# Side-chain swaps at the interface between a minibinder and a prolyl isomerase

The starting design was a helical minibinder of 70 residues, modelled with its first and third helices lying against a peptidyl-prolyl cis-trans isomerase. Every structure and binding outcome described here was computed, not measured.

Target sequence: MTMTATLHTSKGDIKINLFPDQAPKTVANFAGLAEGTIEWTDPKTREKSSESLYAGTVFHRVIDGFMIQGGDPLGTGTGGPGFKFADEFHPELSFDRPYLLAMANSGPSTNGSQFFVTTAATTWLNFKHTIFGEVADQESRDVVDAIGTTKVGPGDRPAEPITINSVTITRD

Starting binder sequence: MEELRRELEWIGREFFKQTGRKAGKESYREFIEILLKLPISPDEASHIAFNFLISSEEERKRYLEKYRSQ

Co-folded model of the target and the binder:
């Protein structure tokens, strides 16, 4: 099975090849939150939701030379979907190249909804963050770089909001 | 202990090198010493260290306060 995510952002589309064989639970959770097929708890309302979690979220932390981070329904870095799941490390996947998609976390096996896309090799993160995809083409890498070099303010937050308008999952 | 210290120092060096940042270097050195005294696994220590590094100066102060008393 081939799975691709397209993040439709205010800076352009980012097409990402997902790794469902290497990180099956992570890919399923990401896709389900994107498509609204997984129930989650909205931290703003404390209500259950089956809407797309990622639609309307922002890249709330951007660190030039390192990565871009988003996927928080609160838009602050402190939120998530109301559940956590285990890490899925694969021995063949390493932060040995830029443009990898990985889960943000607050410790071992604390994956929720937040993710980051790297803009440099970051092998010092190996086996601490689940890698579950890679940016698919040059046009998408250019969009990631445009986001990654945006002007930021306090807390590494983009000065002008960069929004994920929607996420499309393609299965072949 | 010596291996964990080296790993935490490496994580810090890579972060500051890749980002070009100087803010937080001294507080991170202090935080390493705190982490080495905690009854936590090396894996937990490394995750906490990384989250400290990407935090704002105000958040870093809260990390120091939280863990210093343990």
């Amino acid at each position: 099975m081939t799975m691709t995510a397209t993040l439709h952002t205010s800076k352009g589309d980012i097409k990402i090849n997902l790794f469902p064989d290497q990180a099956p639970k992570t890919v399923a959770n990401f896709a389900g939150l994107a498509e609204g097929t997984i129930e989650w708890t909205d931290p703003k309302t404390r209500e259950k939701s089956s809407e797309s979690l990622y639609a309307g979220t922002v890249f709330h932390r951007v660190i030039d030379g390192f990565m871009i981070q988003g996927g928080d329904p609160l838009g602050t870095g402190t939120g998530g979907p109301g559940f956590k799941f285990a890490d899925e490390f694969h021995p063949e996947l390493s932060f040995d190249r830029p443009y990898l998609l990985a889960m943000a976390n607050s410790g071992p096996s604390t994956n929720g909804s937040q993710f980051f896309v790297t803009t440099a090799a970051t092998t010092w993160l190996n086996f601490k963050h689940t890698i579950f995809g890679e940016v698919a083409d040059q046009e998408s890498r250019d969009v990631v770089d445009a986001i990654g070099t945006t002007k930021v303010g306090p807390g590494d937050r983009p000065a002008e909001p960069i929004t994920i308008n929607s996420v499309t999952i393609t299965r072949d | 202990m010596e291996e964990l210290r080296r790993e935490l120092e490496w994580i810090g060096r890579e972060f500051f090198k890749q980002t070009g940042r100087k803010a937080g270097k001294e507080s991170y050195r202090e935080f390493i010493e705190i982490l080495l005294k905690l009854p936590i696994s090396p894996d937990e220590a490394s995750h906490i260290a990384f989250n400290f590094l990407i935090s704002s100066e105000e958040e870093r102060k809260r990390y120091l306060e939280k863990y210093r008393s343990q």

On helix 1, binder residues W10, I11, E14, F15 and Q18 gathered around the target's W124, while E7 formed a salt bridge with target K128. Binder T19 and the loop residue R21 met target I63, and R21 also paired with target D156. Helix 3 ran from the target's P108, past F66 and W124, to its R61.

Each trial was compared with the reference, meaning the best design up to that point. Swaps always refer to binder residues.

## The contact faces of helices 1 and 3

In trial 1, the Q18P and H47N variant, predicted recognition of the target was far poorer. Q18 had hydrogen-bonded to target W124 and the A121 backbone. H47 had rested against target G107, P108 and K128, with a hydrogen bond to the K128 backbone. The variant could not be placed reliably. Proline may have distorted helix 1, but its effect could not be separated from that of asparagine.

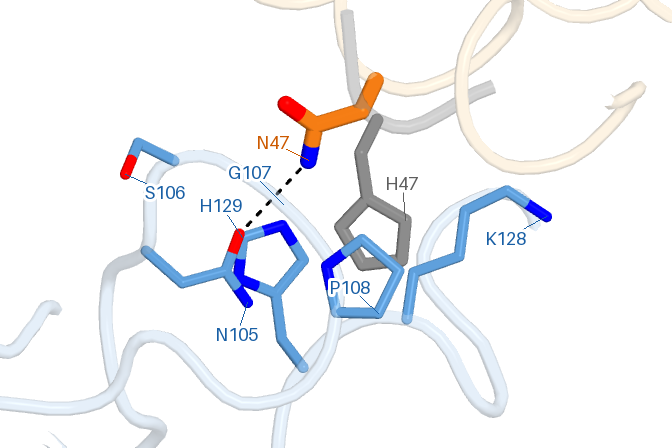
H47N near target G107, P108 and K128, with the old side chain in gray, the new one in orange and target residues in blue. Each close-up shows one of several predicted models, with close polar atoms joined by dashes; the text follows the consensus of the predictions, so the two can differ.

After F50L in trial 2, the binder was predicted to hold the target about as tightly as the reference did. F50 had lain among target F66, W124, L125 and H129. Leucine retained W124 and L125, lost the other contacts and reached K128. A smaller hydrophobic side chain apparently sufficed here, although the swap was not kept.

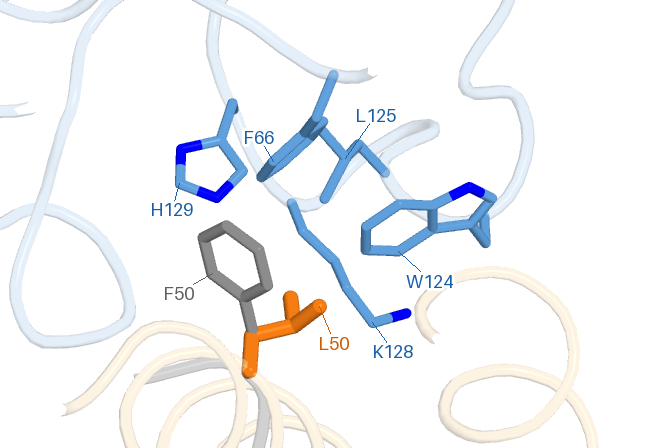
F50L among target F66, W124, L125, K128 and H129.

Trial 3 combined E14S with R21F and gave what was probably a much worse binder, according to the prediction. E14 had leaned on target W124, and R21 had joined contact with target I63 to the D156 salt bridge. No dependable arrangement emerged for the variant. Serine has less reach than glutamate, and phenylalanine cannot pair with a carboxylate, so either change could have been costly.

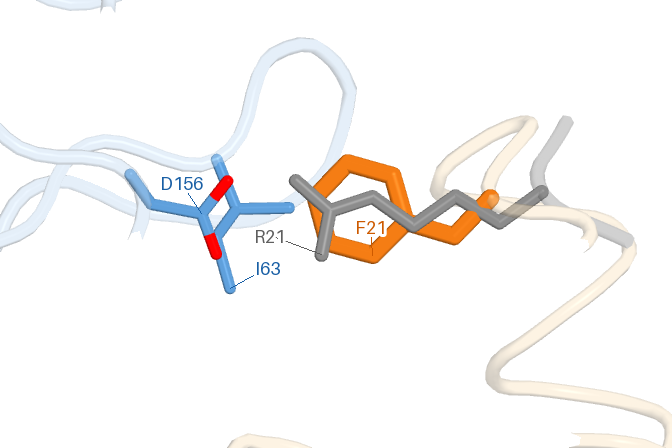
R21F beside target I63 and D156, with the variant laid onto the earlier design's pose.

For this binder, F15L with I54V, in trial 4, greatly hindered predicted binding. F15 had bridged target F66 and W124, and I54 had sat against target R61 and I63. The modelled placement became uncertain. Both swaps removed hydrophobic bulk and may have left the interface underfilled.

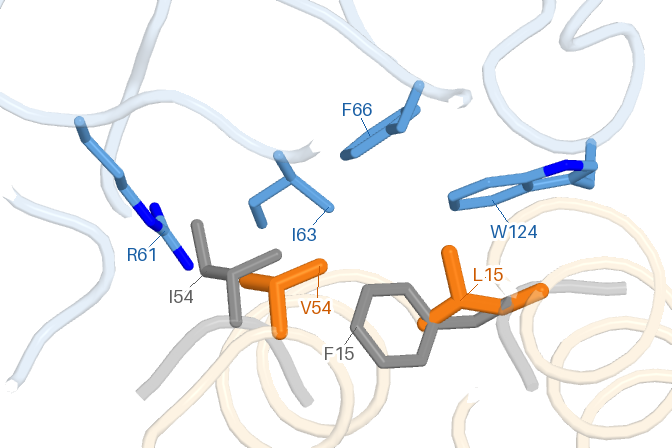
I54V and F15L with target R61, I63, F66 and W124.

Predicted binding under E44L and F50L, in trial 5, was preserved. Leucine at 50 again met target W124, L125 and K128. At 44, leucine only grazed target P108, against which glutamate had rested. That contact therefore seemed to be a minor one, and neither swap was retained.

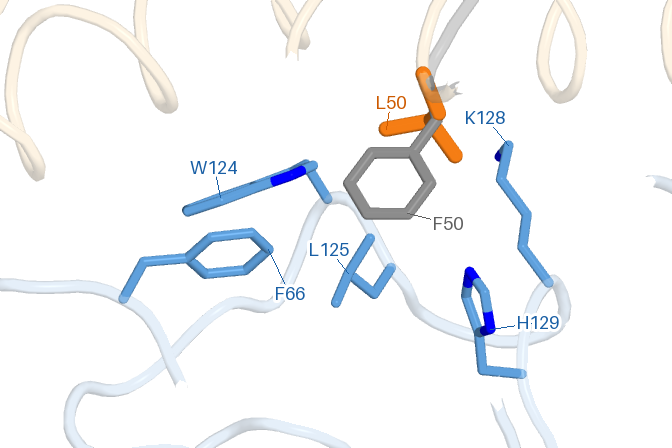
F50L with target F66, W124, L125, K128 and H129.

In trial 6, the H47W and I54M variant, computed recognition was much poorer. Histidine's place beside target G107, P108 and K128 went to a larger ring, and the branched side chain at target R61 and I63 became a flexible one. The prediction did not settle on a trustworthy complex. Crowding by tryptophan was plausible, though methionine could also have been responsible.

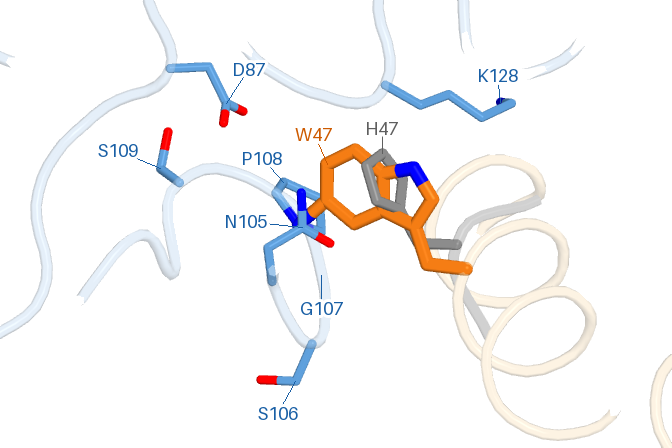
H47W near target N105, S106, G107, P108 and K128.

## The patch around target F66 and W124

After Q18D and E44R in trial 7, the binder was expected to hold the target more loosely than the reference did. Aspartate lacked glutamine's hydrogen bonds and merely brushed target G65, A121, T122 and W124. Arginine lost the P108 contact and found no lasting partner. A short, charged residue may have been ill suited to the largely nonpolar surface near position 18, but the swaps were not tested separately.

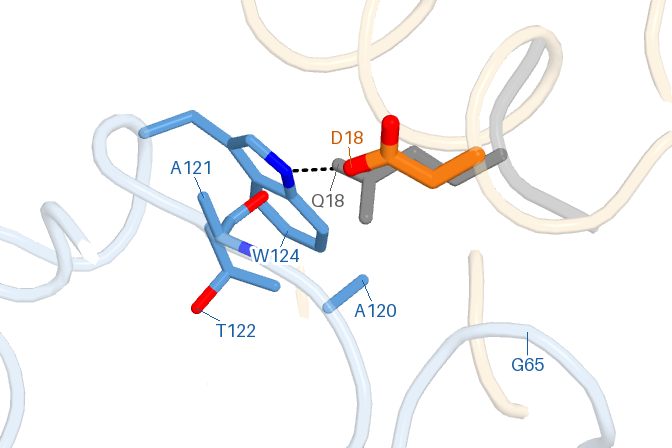
Q18D near target G65, A121, T122 and W124.

Trial 8 paired F15L with F50L, and the prediction indicated a much worse binder. L15 still met target F66 and W124, while L50 met W124, L125 and H129 but no longer F66. Since F50L alone had been neutral, the loss pointed to F15L, or to shrinking both rings at once. The result also suggested that a residue can keep its partners yet fill the space between them less well.

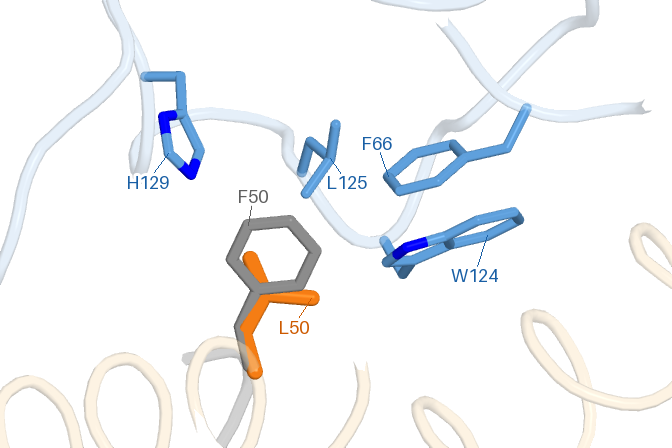
F50L beside target F66, W124, L125 and H129.

For this binder, Q18I, in trial 9, helped predicted binding. Glutamine's hydrogen bonds to target A121 and W124 gave way to isoleucine lying against F66. Hydrophobic contact at this edge of the aromatic patch was evidently worth more than the polar bonds, perhaps because water competes for such bonds. The variant became the reference.

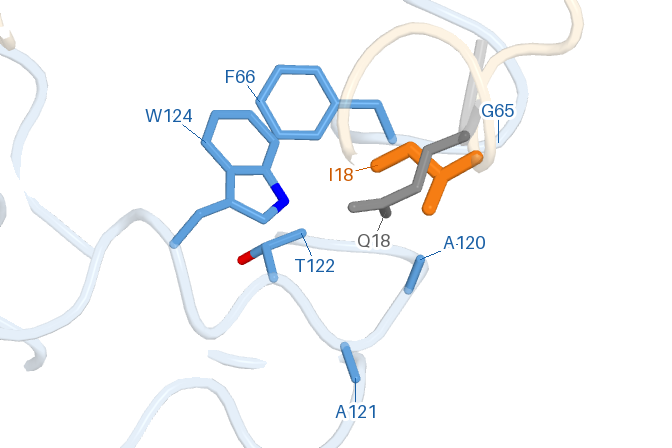
Q18I among target F66, A121 and W124.

Predicted binding under L4V and I18L, in trial 10, was essentially unchanged. Position 4 had no persistent target contact with either residue. Leucine at 18 lay against target A120 and W124 rather than F66, suggesting that hydrophobic character mattered more there than exact shape. The reference kept L4 and I18.

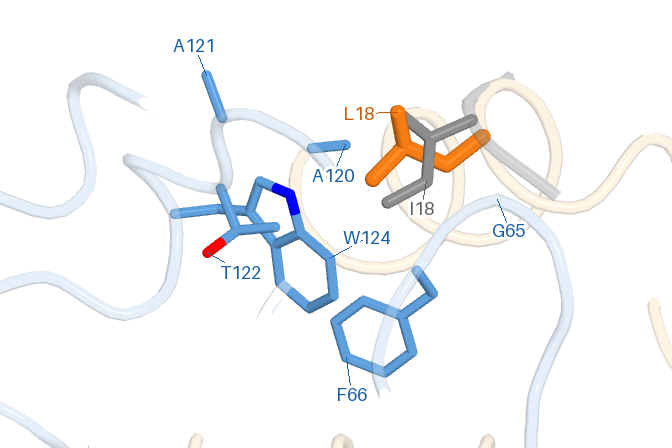
I18L with target F66, A120 and W124.

In trial 11, the W10R variant, modelled recognition was intact. Arginine rested on target W124 as tryptophan had, which is reasonable for a long side chain whose flat, charged tip can lie against an aromatic ring. Elsewhere, the backbone of binder I54 gained a hydrogen bond to target R61. With no clear net benefit, the reference stood.

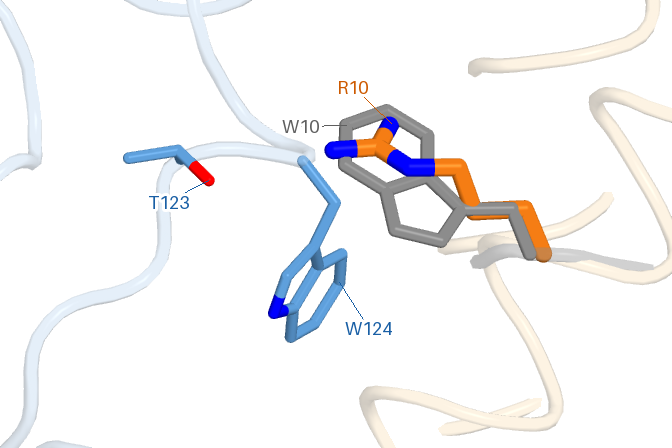
W10R beside target T123 and W124.

## The target's 105–108 loop and the W124 face

After D43S and H47A in trial 12, the binder was predicted to hold the target more tightly than the reference did. Serine, like aspartate, only skimmed target P108. Alanine gave up histidine's packing and its bond to the K128 backbone, sitting lightly against target N105, S106 and G107. Binder N51 gained a hydrogen bond to the target's N105 backbone, and the I54 backbone bonded to target R61.

The smaller side chains may have let helix 3 settle against the loop, although neither could be credited alone. The R61 bond had also appeared in the neutral trial 11, making the N105 bond the likelier explanation. Both swaps entered the reference.

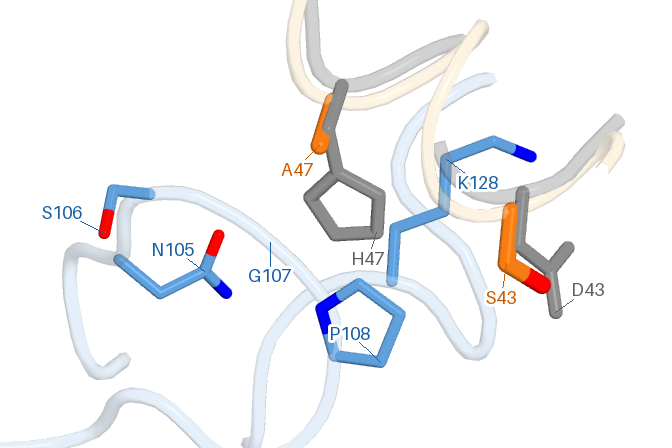
H47A and D43S along target N105, S106, G107, P108 and K128.

Trial 13 introduced F15K and R21M, yielding a binder predicted to be far worse. Lysine replaced the ring between target F66 and W124 with a charged chain, and methionine removed the charge that had paired with target D156. No credible binding position was found. Both changes were chemically unfavorable, and their shares of the loss remained unknown.

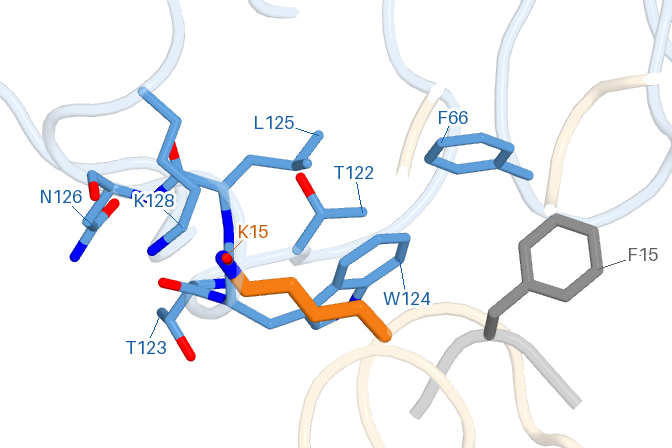
F15K near target F66, W124 and L125, with the variant laid onto the earlier design's pose.

For this binder, W10R with F31L, in trial 14, aided predicted binding. Arginine again maintained the contact with target W124, while position 31, on helix 2, stayed clear of the target. The contacts did not explain the gain. W10R had been neutral in an earlier reference, so F31L may have acted through the binder's fold, or arginine may have suited the new background better. Both swaps were carried forward.

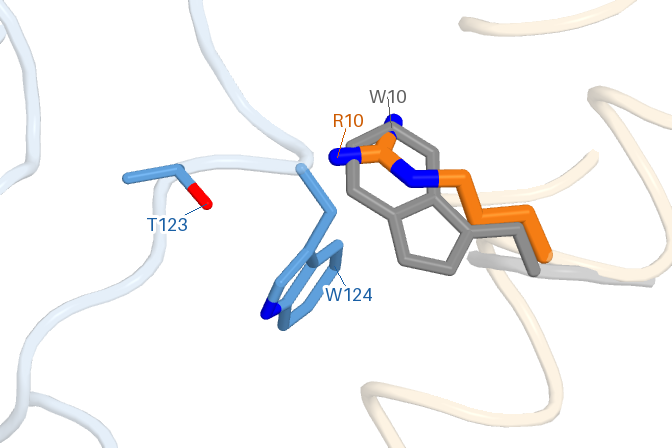
W10R next to target T123 and W124.

Predicted binding under N51G, in trial 15, was impaired. Asparagine's hydrogen bond to the target's N105 backbone disappeared, and glycine made no sustained contact. This single swap supported a role for that bond, although glycine may also have weakened helix 3. N51 was retained.

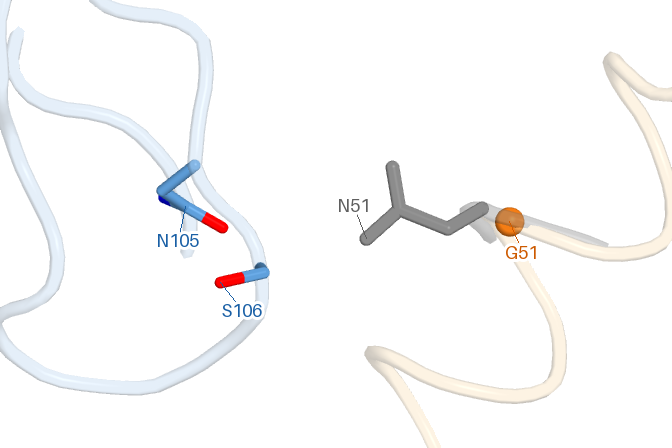
N51G beside target N105 and S106.

## The interface as a whole

The best design was that of trial 14, carrying W10R, Q18I, F31L, D43S and H47A. Its interface was modelled with confidence, and its predicted binding was far better than that of the starting design.

Final binder sequence: MEELRRELERIGREFFKITGRKAGKESYRELIEILLKLPISPSEASAIAFNFLISSEEERKRYLEKYRSQ

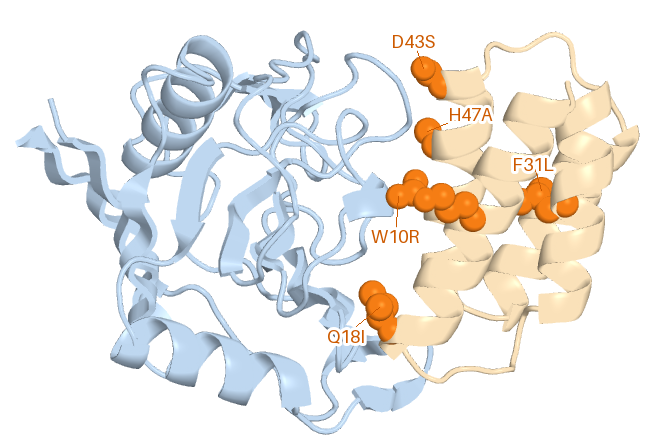
The final complex, with the target in pale blue, the binder in pale orange and side chains that differ from the start as orange spheres.

The predictions favored hydrophobic cover over target F66 and W124, supplied by phenylalanine at binder position 15, isoleucine or leucine at 18, and phenylalanine or leucine at 50. Position 10 accepted tryptophan or arginine. Along the target's 105–108 loop, they favored small residues at 43 and 47, taken together, and asparagine at 51 to bond with the N105 backbone. The final design also kept binder I11 and E14 against target W124, I54 against target R61 and I63, and the salt bridges from binder E7 and R21 to target K128 and D156, though none was tested alone.

The predictions argued directly against glycine at 51. Paired swaps gave less certain grounds to avoid leucine or lysine at 15, proline or aspartate at 18, serine at 14, loss of the charge at 21, asparagine or tryptophan at 47, and valine or methionine at 54.